Interviewer: The target is a bacterial DUF4440 domain-containing protein: MSLAPIGLALLLFSPQPQPQDQAPVPSPRDVASIEAVVAAVYDVISGPKGEPRDWDRFRSLFVPDARLIPVVVGPEGGATVRVLGVEDYILLADRAMAADGFFEREISRKVDRFGKLAHVFSTYESRRDEADLEPFARGINSFQLLDTGDGGWRVVTIYWDAERPDAPIPDAYLPPAAGPSPDRP

The starting nanobody, numbered sequentially along its chain, is: QVQLVESVGGLVQPGDSLRLSCAASGPNFDAYTIAWFRQVPGKEREFVSHILPKGFTSYADSVEGRFTISRDSAKRTVYLQMNTLAPEDTAAYYCAARLGADILIIFFLDYDSWGQGTLVTVSS

In silico complex, binder last:
């Protein structure tokens, strides 16, 4: 009995990846650049109350085993994280969006790139209705991105924290101030 | 640690109104999202309404237009005004608190603090 016949039999009976474990192929436009893939993430999660999001498009933007990680701040100010897979995020986001509309957009971006790696510190605002004058929340998404070469860019991790009264977003991560105040030329 | 105490509920007739209150103790009241949930025995707890630190509100479809949530920072209290009550509104009502306004955290993570619950009965 050789190891080769046993090895081949084990490979033939190995579990195949589940369909939900394989990312759909992205539209080339969504992944053509750092800017494109970040914009696609914001676009795909945005929509009115009760509208199903294109979760296959969402899946297509991520590497296998990508993570979505909110910072969780407790009542005494301690911080932890909750590490979600793409499917965990979809399940939870879909439930939240059934309760209200959700529109998230980037208002400021800082990009660092080295080789196949990019990091984007993306300041976001969240609204229930696109026409709302004020966002209900804002914060910063820290994107870790991979240049796959022929396949375009993919998200490896989105790690984020929301603004709080004791943790305002620094001016360096906000858009430049609009023109001068009413008391300035 | 935020502690939450709901007002006494009640027995009312269909079409009546009732106002619940949720009094909070502890620091940083204005930084918390406060939510109301309700539970019919034998069923899962369901979201009713929340109010974010900046005063934005959200409602479940079943109560929108009939219920109003509000916050009084001076009294450190959140109110749920329930109008046009119907028998299907009969439940134990709970207030809950979560620091911050991240909508995914608010909708899918356990809240930090919960009230003891208060029974609202709408007779038929």
């Amino acid at each position: 009995m050789s190891l080769a016949p046993i090895g081949l039999a084990l490979l033939l009976f190995s579990p195949q990846p589940q369909p939900q474990d394989q990312a759909p192929v992205p539209s080339p436009r969504d992944v053509a650049s750092i800017e494109a893939v970040v914009a696609a993430v914001y676009d795909v999660i945005s929509g009115p109350k009760g509208e199903p999001r294109d979760w296959d498009r969402f899946r297509s933007l991520f590497v296998p085993d990508a993570r979505l990680i909110p910072v969780v701040v407790g009542p005494e100010g301690g911080a932890t994280v909750r590490v979600l897979g793409v499917e965990d995020y979809i399940l939870l986001a879909d439930r939240a969006m059934a309760a209200d509309g959700f529109f998230e957009r980037e208002i400021s971006r800082k990009v660092d790139r080295f080789g196949k790696l990019a990091h984007v510190f993306s300041t976001y605002e969240s609204r229930r209705d696109e026409a709302d004058l004020e966002p209900f929340a804002r914060g910063i998404n820290s994107f870790q991105l991979l240049d796959t070469g022929d396949g375009g860019w993919r998200v490896v991790t989105i790690y984020w924290d929301a603004e709080r009264p004791d943790a305002p977003i620094p001016d360096a991560y906000l858009p430049p101030a609009a023109g001068p105040s009413p008391d300035r030329p | 640690q935020v502690q939450l105490v709901e007002s006494v509920g009640g027995l009312v007739q269909p079409g009546d109104s009732l106002r619940l209150s949720c009094a909070a103790s502890g620091p940083n009241f204005d930084a918390y999202t406060i939510a109301w949930f309700r539970q019919v025995p034998g069923k899962e707890r369901e979201f009713v309404s929340h109010i974010l630190p900046k005063g934005f509100t959200s409602y479940a479809d079943s109560v929108e237009g009939r219920f109003t949530i509000s916050r009084d920072s001076a009294k450190r209290t959140v109110y749920l005004q329930m109008n046009t009550l119907a028998p299907e509104d009969t439940a134990a009502y709970y207030c809950a608190a979560r620091l911050g306004a991240d909508i995914l955290i608010i909708f899918f993570l356990d809240y930090d603090s919960w009230g003891q619950g208060t029974l609202v009965t709408v007779s038929s």

Designer: Every structure and effect here is computed rather than measured, with outcomes resting on how a predicted interface is rated.

Interviewer: What does I103P do in the binder's CDR3?

Designer: It is predicted to improve binding, and this mutant becomes the current lead. Isoleucine and proline both rest against target F102 and F136, so the contacts don't explain the gain. Proline may stiffen the loop while keeping a nonpolar surface against those rings.

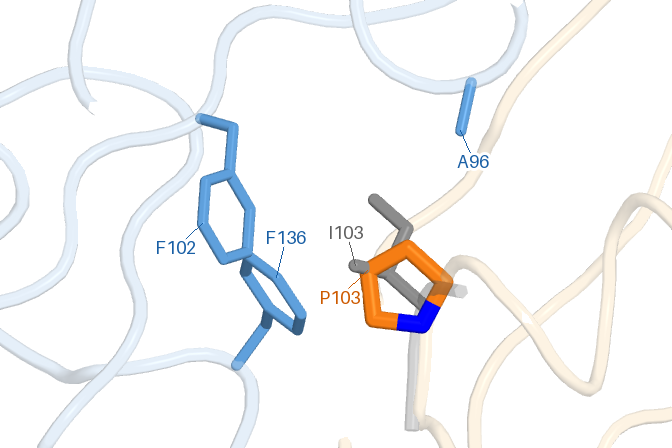
Binder edit I103P beside target A96, F102 and F136, with the old side chain gray, the new one orange and target residues blue. In every panel, a dashed line is a polar contact in that particular model; a bond that most other predictions lack is treated as absent in the text.

Interviewer: What about A31S, F56S and D112Y together?

Designer: Predicted binding is much weaker. In the current lead, A31 in CDR1 touches target P165, F56 in CDR2 lies against target P135 and F136, and D112 in CDR3 meets target P75. The mutant has no reliable pose. Losing the aromatic ring could be costly, but the edits can't be separated.

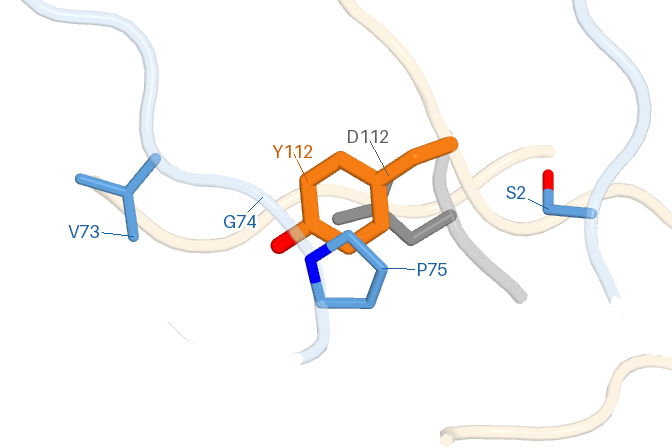
Binder edit D112Y near target V73, G74 and P75.

Interviewer: And Y111Q, in CDR3?

Designer: Predicted binding is essentially unchanged, so the lead stays. Neither tyrosine nor glutamine keeps a steady contact with the target, which may explain the tolerance.

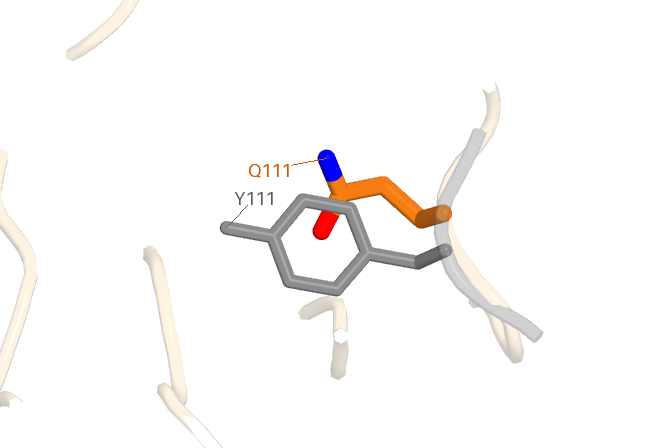
Binder edit Y111Q, with no target residue close enough to draw.

Interviewer: How does the combination of T57R, R98D and L104A fare?

Designer: It is expected to hurt badly. In the lead, T57 in CDR2 makes a backbone hydrogen bond to target R128. In CDR3, R98 hydrogen-bonds to the backbone of target V73, and L104 nestles against Y89, L92 and A93 on a target helix. Alanine would cover less of that nonpolar patch, and aspartate reverses the charge at 98, but with no dependable pose for the mutant, the cause stays open.

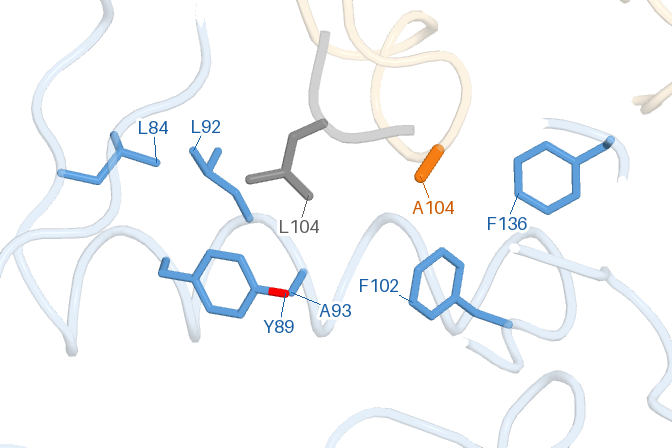
Binder edit L104A, laid onto the earlier design's pose, with target Y89, L92 and A93.

Interviewer: What happens with L52Q, L104M and F108S?

Designer: They are predicted to impair binding severely. All three replace hydrophobic contacts: L52 in CDR2 with target F136, L104 with the helix patch, and F108 in CDR3 with target L92, R95 and A96. No convincing pose emerges. Polar glutamine and serine plausibly suit these surfaces poorly, though no single edit can be blamed.

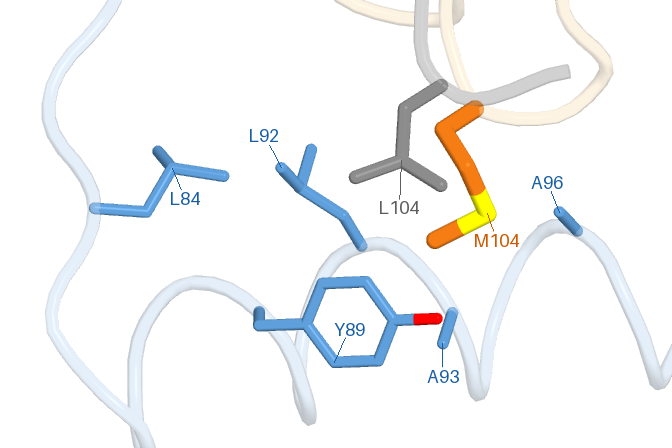
Binder edit L104M among target L84, Y89, L92, A93 and A96.

Interviewer: What about D102Y alone, in CDR3?

Designer: Predicted binding is far weaker. The aspartate hydrogen-bonds to target W160, whereas tyrosine bonds to target D161 and R164, and the pose shifts. Other contacts form, but binder R98 loses its bond to target V73, and binder L104 leaves target L92. The bulky ring probably doesn't fit the original arrangement.

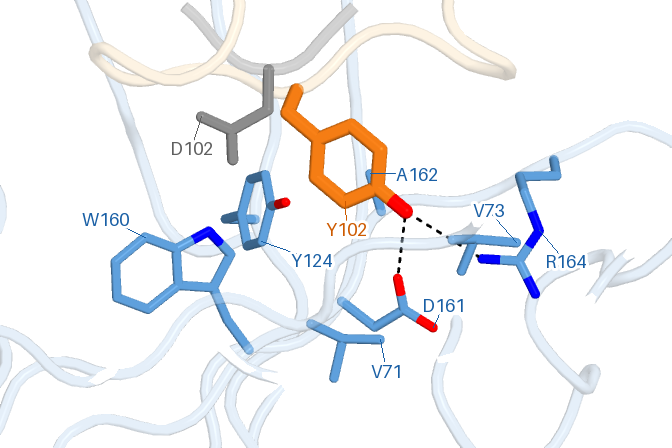
Binder edit D102Y with target Y124, W160, D161 and R164.

Interviewer: And T57K?

Designer: It is expected to make little difference, and the lead stands. Lysine keeps threonine's hydrogen bond to target R128. That bond uses the binder's backbone, so the side chain probably matters little.

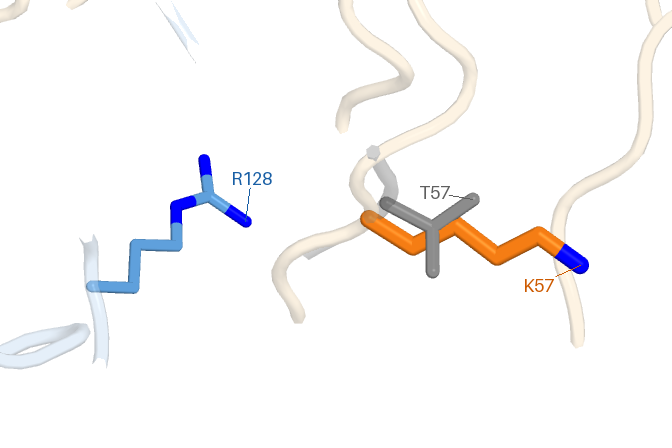
Binder edit T57K beside target R128.

Interviewer: What does L109R do in CDR3?

Designer: Predicted binding stays about level, so it isn't kept. Leucine leans on target R82, while arginine finds no steady partner. The pose shifts: binder H50 and T57 lose their bonds to target R128, and binder F56 trades target P135 for D100 and F102. These changes may roughly cancel.

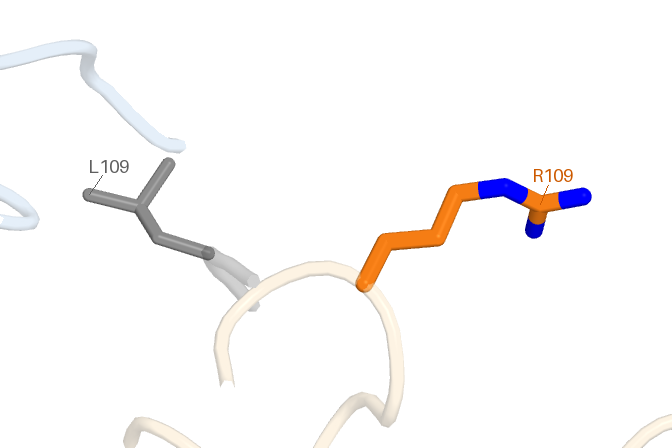
Binder edit L109R, with the old binder laid onto the new pose and no target residue close enough to draw.

Interviewer: What about D102N?

Designer: It is expected to hurt greatly. The aspartate bonds to target W160, but the asparagine mutant has no trustworthy pose. Asparagine is nearly the same size, so bulk alone can't explain both substitutions here. I infer that the carboxylate itself matters, perhaps as a good hydrogen-bond acceptor.

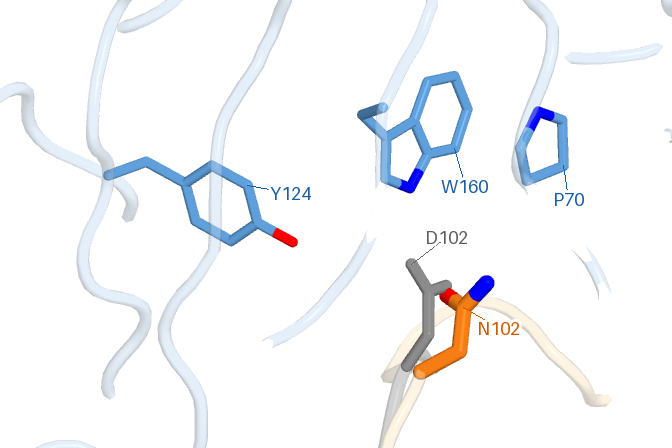
Binder edit D102N near target P70, Y124 and W160.

Interviewer: How does F56I fare?

Designer: It is predicted to impair binding. Phenylalanine covers target P135 and F136; isoleucine keeps F136 but swaps P135 for R128. Binder L109 also gains contact with target L92. A flat ring may match this target loop better than a branched side chain.

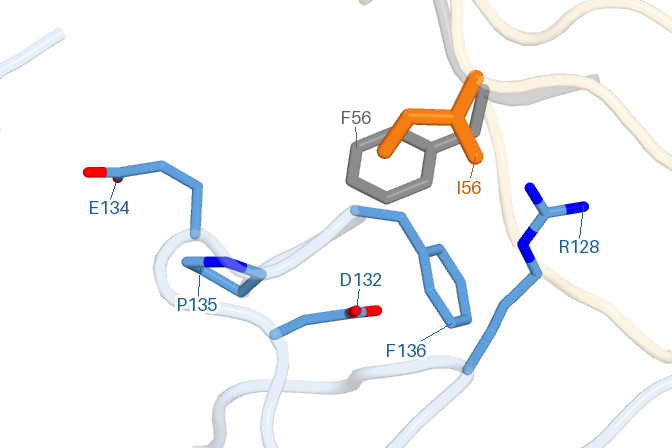
Binder edit F56I with target R128, P135 and F136.

Interviewer: And T57K, R98Y and Y111Q together?

Designer: Predicted binding is stronger, and all three carry forward in the current lead. K57 keeps the backbone bond to target R128, and Q111 still has no steady contact. Y98 gives up arginine's bond to target V73 and only grazes V73, G74 and P75. Binder V2 gains contacts with target P75 and E76, while a few CDR3 contacts go. The other two edits are neutral singly, which points to R98Y, though it is never tested alone.

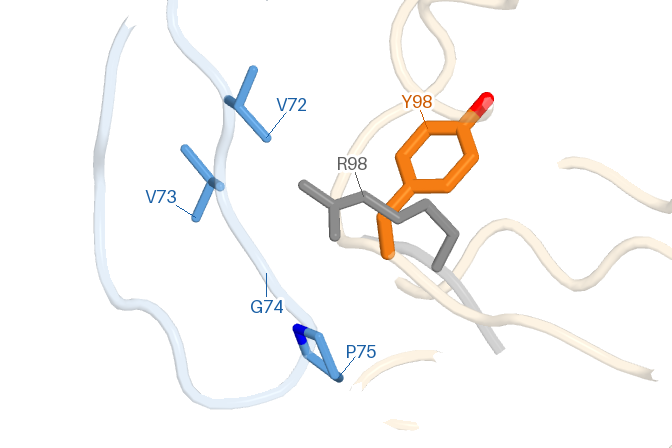
Binder edit R98Y along target V72, V73, G74 and P75.

Interviewer: What about Y32W, L99D and P103T?

Designer: This set is expected to hurt, so it is dropped. In CDR1, W32 still touches target P75 but loses tyrosine's hydrogen bond to its backbone. In CDR3, D99 keeps the backbone bond with target V73 and adds a salt bridge to target R164, but loses leucine's contact with G74 and P75. T103, like proline, only brushes target A96 and F136. Binder D112 also ends up near the like-charged target E76. The salt bridge may not repay these costs, whose individual shares are unknown.

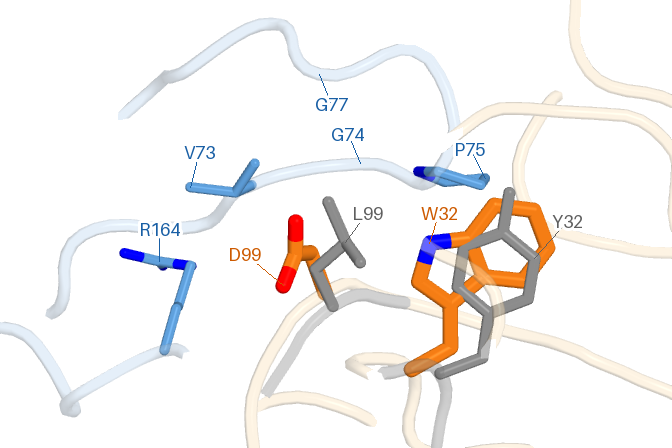
Binder edits L99D and Y32W with target V73, G74, P75 and R164.

Interviewer: What does F56I do in the current lead?

Designer: Predicted binding is weaker here too. Phenylalanine touches target R128, P135 and F136, while isoleucine reaches only F136, and binder V2 loses hold of target E76. In both backgrounds P135 is lost, supporting the idea that the ring's breadth matters.

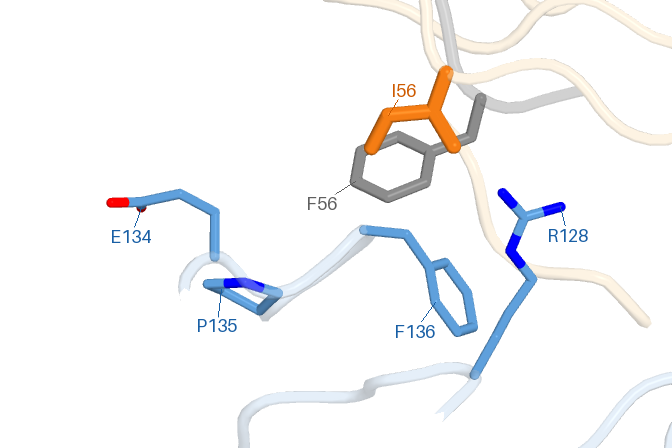
Binder edit F56I beside target R128, E134, P135 and F136.

Interviewer: And D112L?

Designer: It is predicted to improve binding, and becomes the current lead. Aspartate has no steady contact, and leucine only skims target P75. Elsewhere, binder K54 gains a hydrogen bond to the backbone of target P135, and binder A101 and P103 gain contact with target F136 and F102 respectively, while binder V2 lets go of target P75 and E76. The benefit may be indirect, or come from removing a negative charge near target E76.

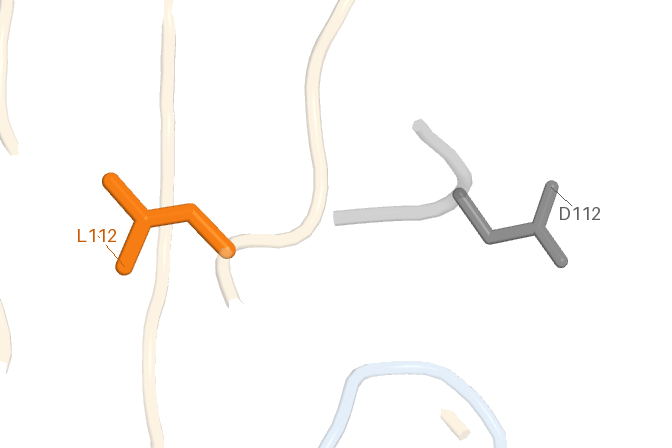
Binder edit D112L, with the old binder laid onto the new pose and no target residue close enough to draw.

Interviewer: What about K57T?

Designer: Predicted binding hardly changes, so lysine stays. Both residues make the backbone bond to target R128, again suggesting that this side chain contributes little.

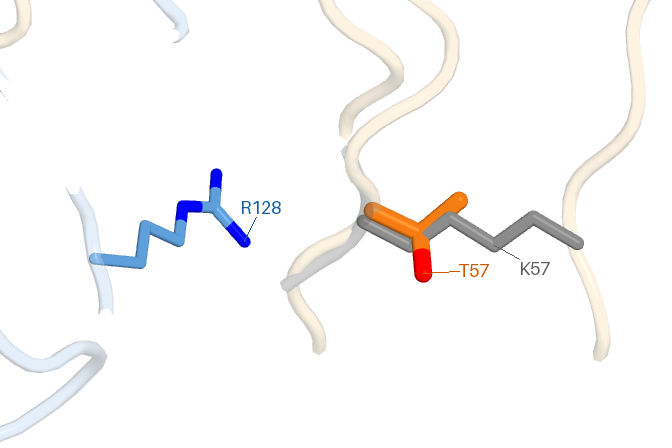
Binder edit K57T next to target R128.

Interviewer: Which design is best overall?

Designer: The one carrying T57K, R98Y, I103P, Y111Q and D112L, with a confidently modelled interface and much stronger predicted binding than the start: QVQLVESVGGLVQPGDSLRLSCAASGPNFDAYTIAWFRQVPGKEREFVSHILPKGFKSYADSVEGRFTISRDSAKRTVYLQMNTLAPEDTAAYYCAAYLGADPLIIFFLDQLSWGQGTLVTVSS

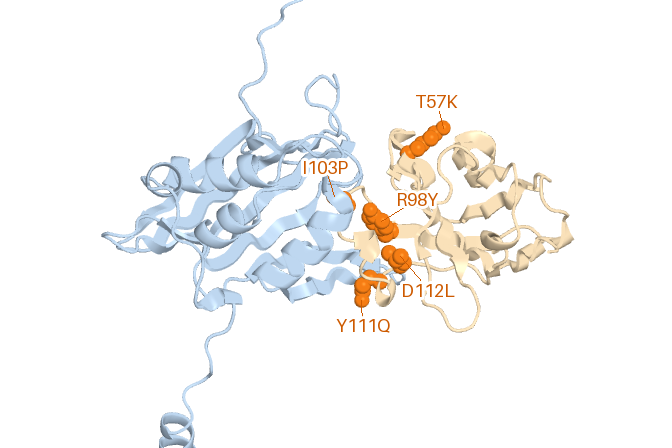
The final complex, with the target pale blue, the binder pale orange and side chains that differ from the start as orange spheres.

Interviewer: What does this target want from a binder?

Designer: The predictions favor a largely hydrophobic CDR3 with a polar anchor. Binder L104, F107 and F108 cover the target helix around L92, although their individual importance isn't isolated. Proline at 103 suits target F102 and F136, and aspartate at 102 bonds to target W160. In CDR2, they favor an aromatic ring at 56, beside L52, against target F136.

They also favor leucine over aspartate at 112 and, less certainly, tyrosine at 98. Positions 57, 109 and 111 tolerate the single swaps tried. The predictions argue against replacing binder D102, even with asparagine, against trading the ring at 56 for isoleucine, and against making several hydrophobic contacts smaller or more polar at once.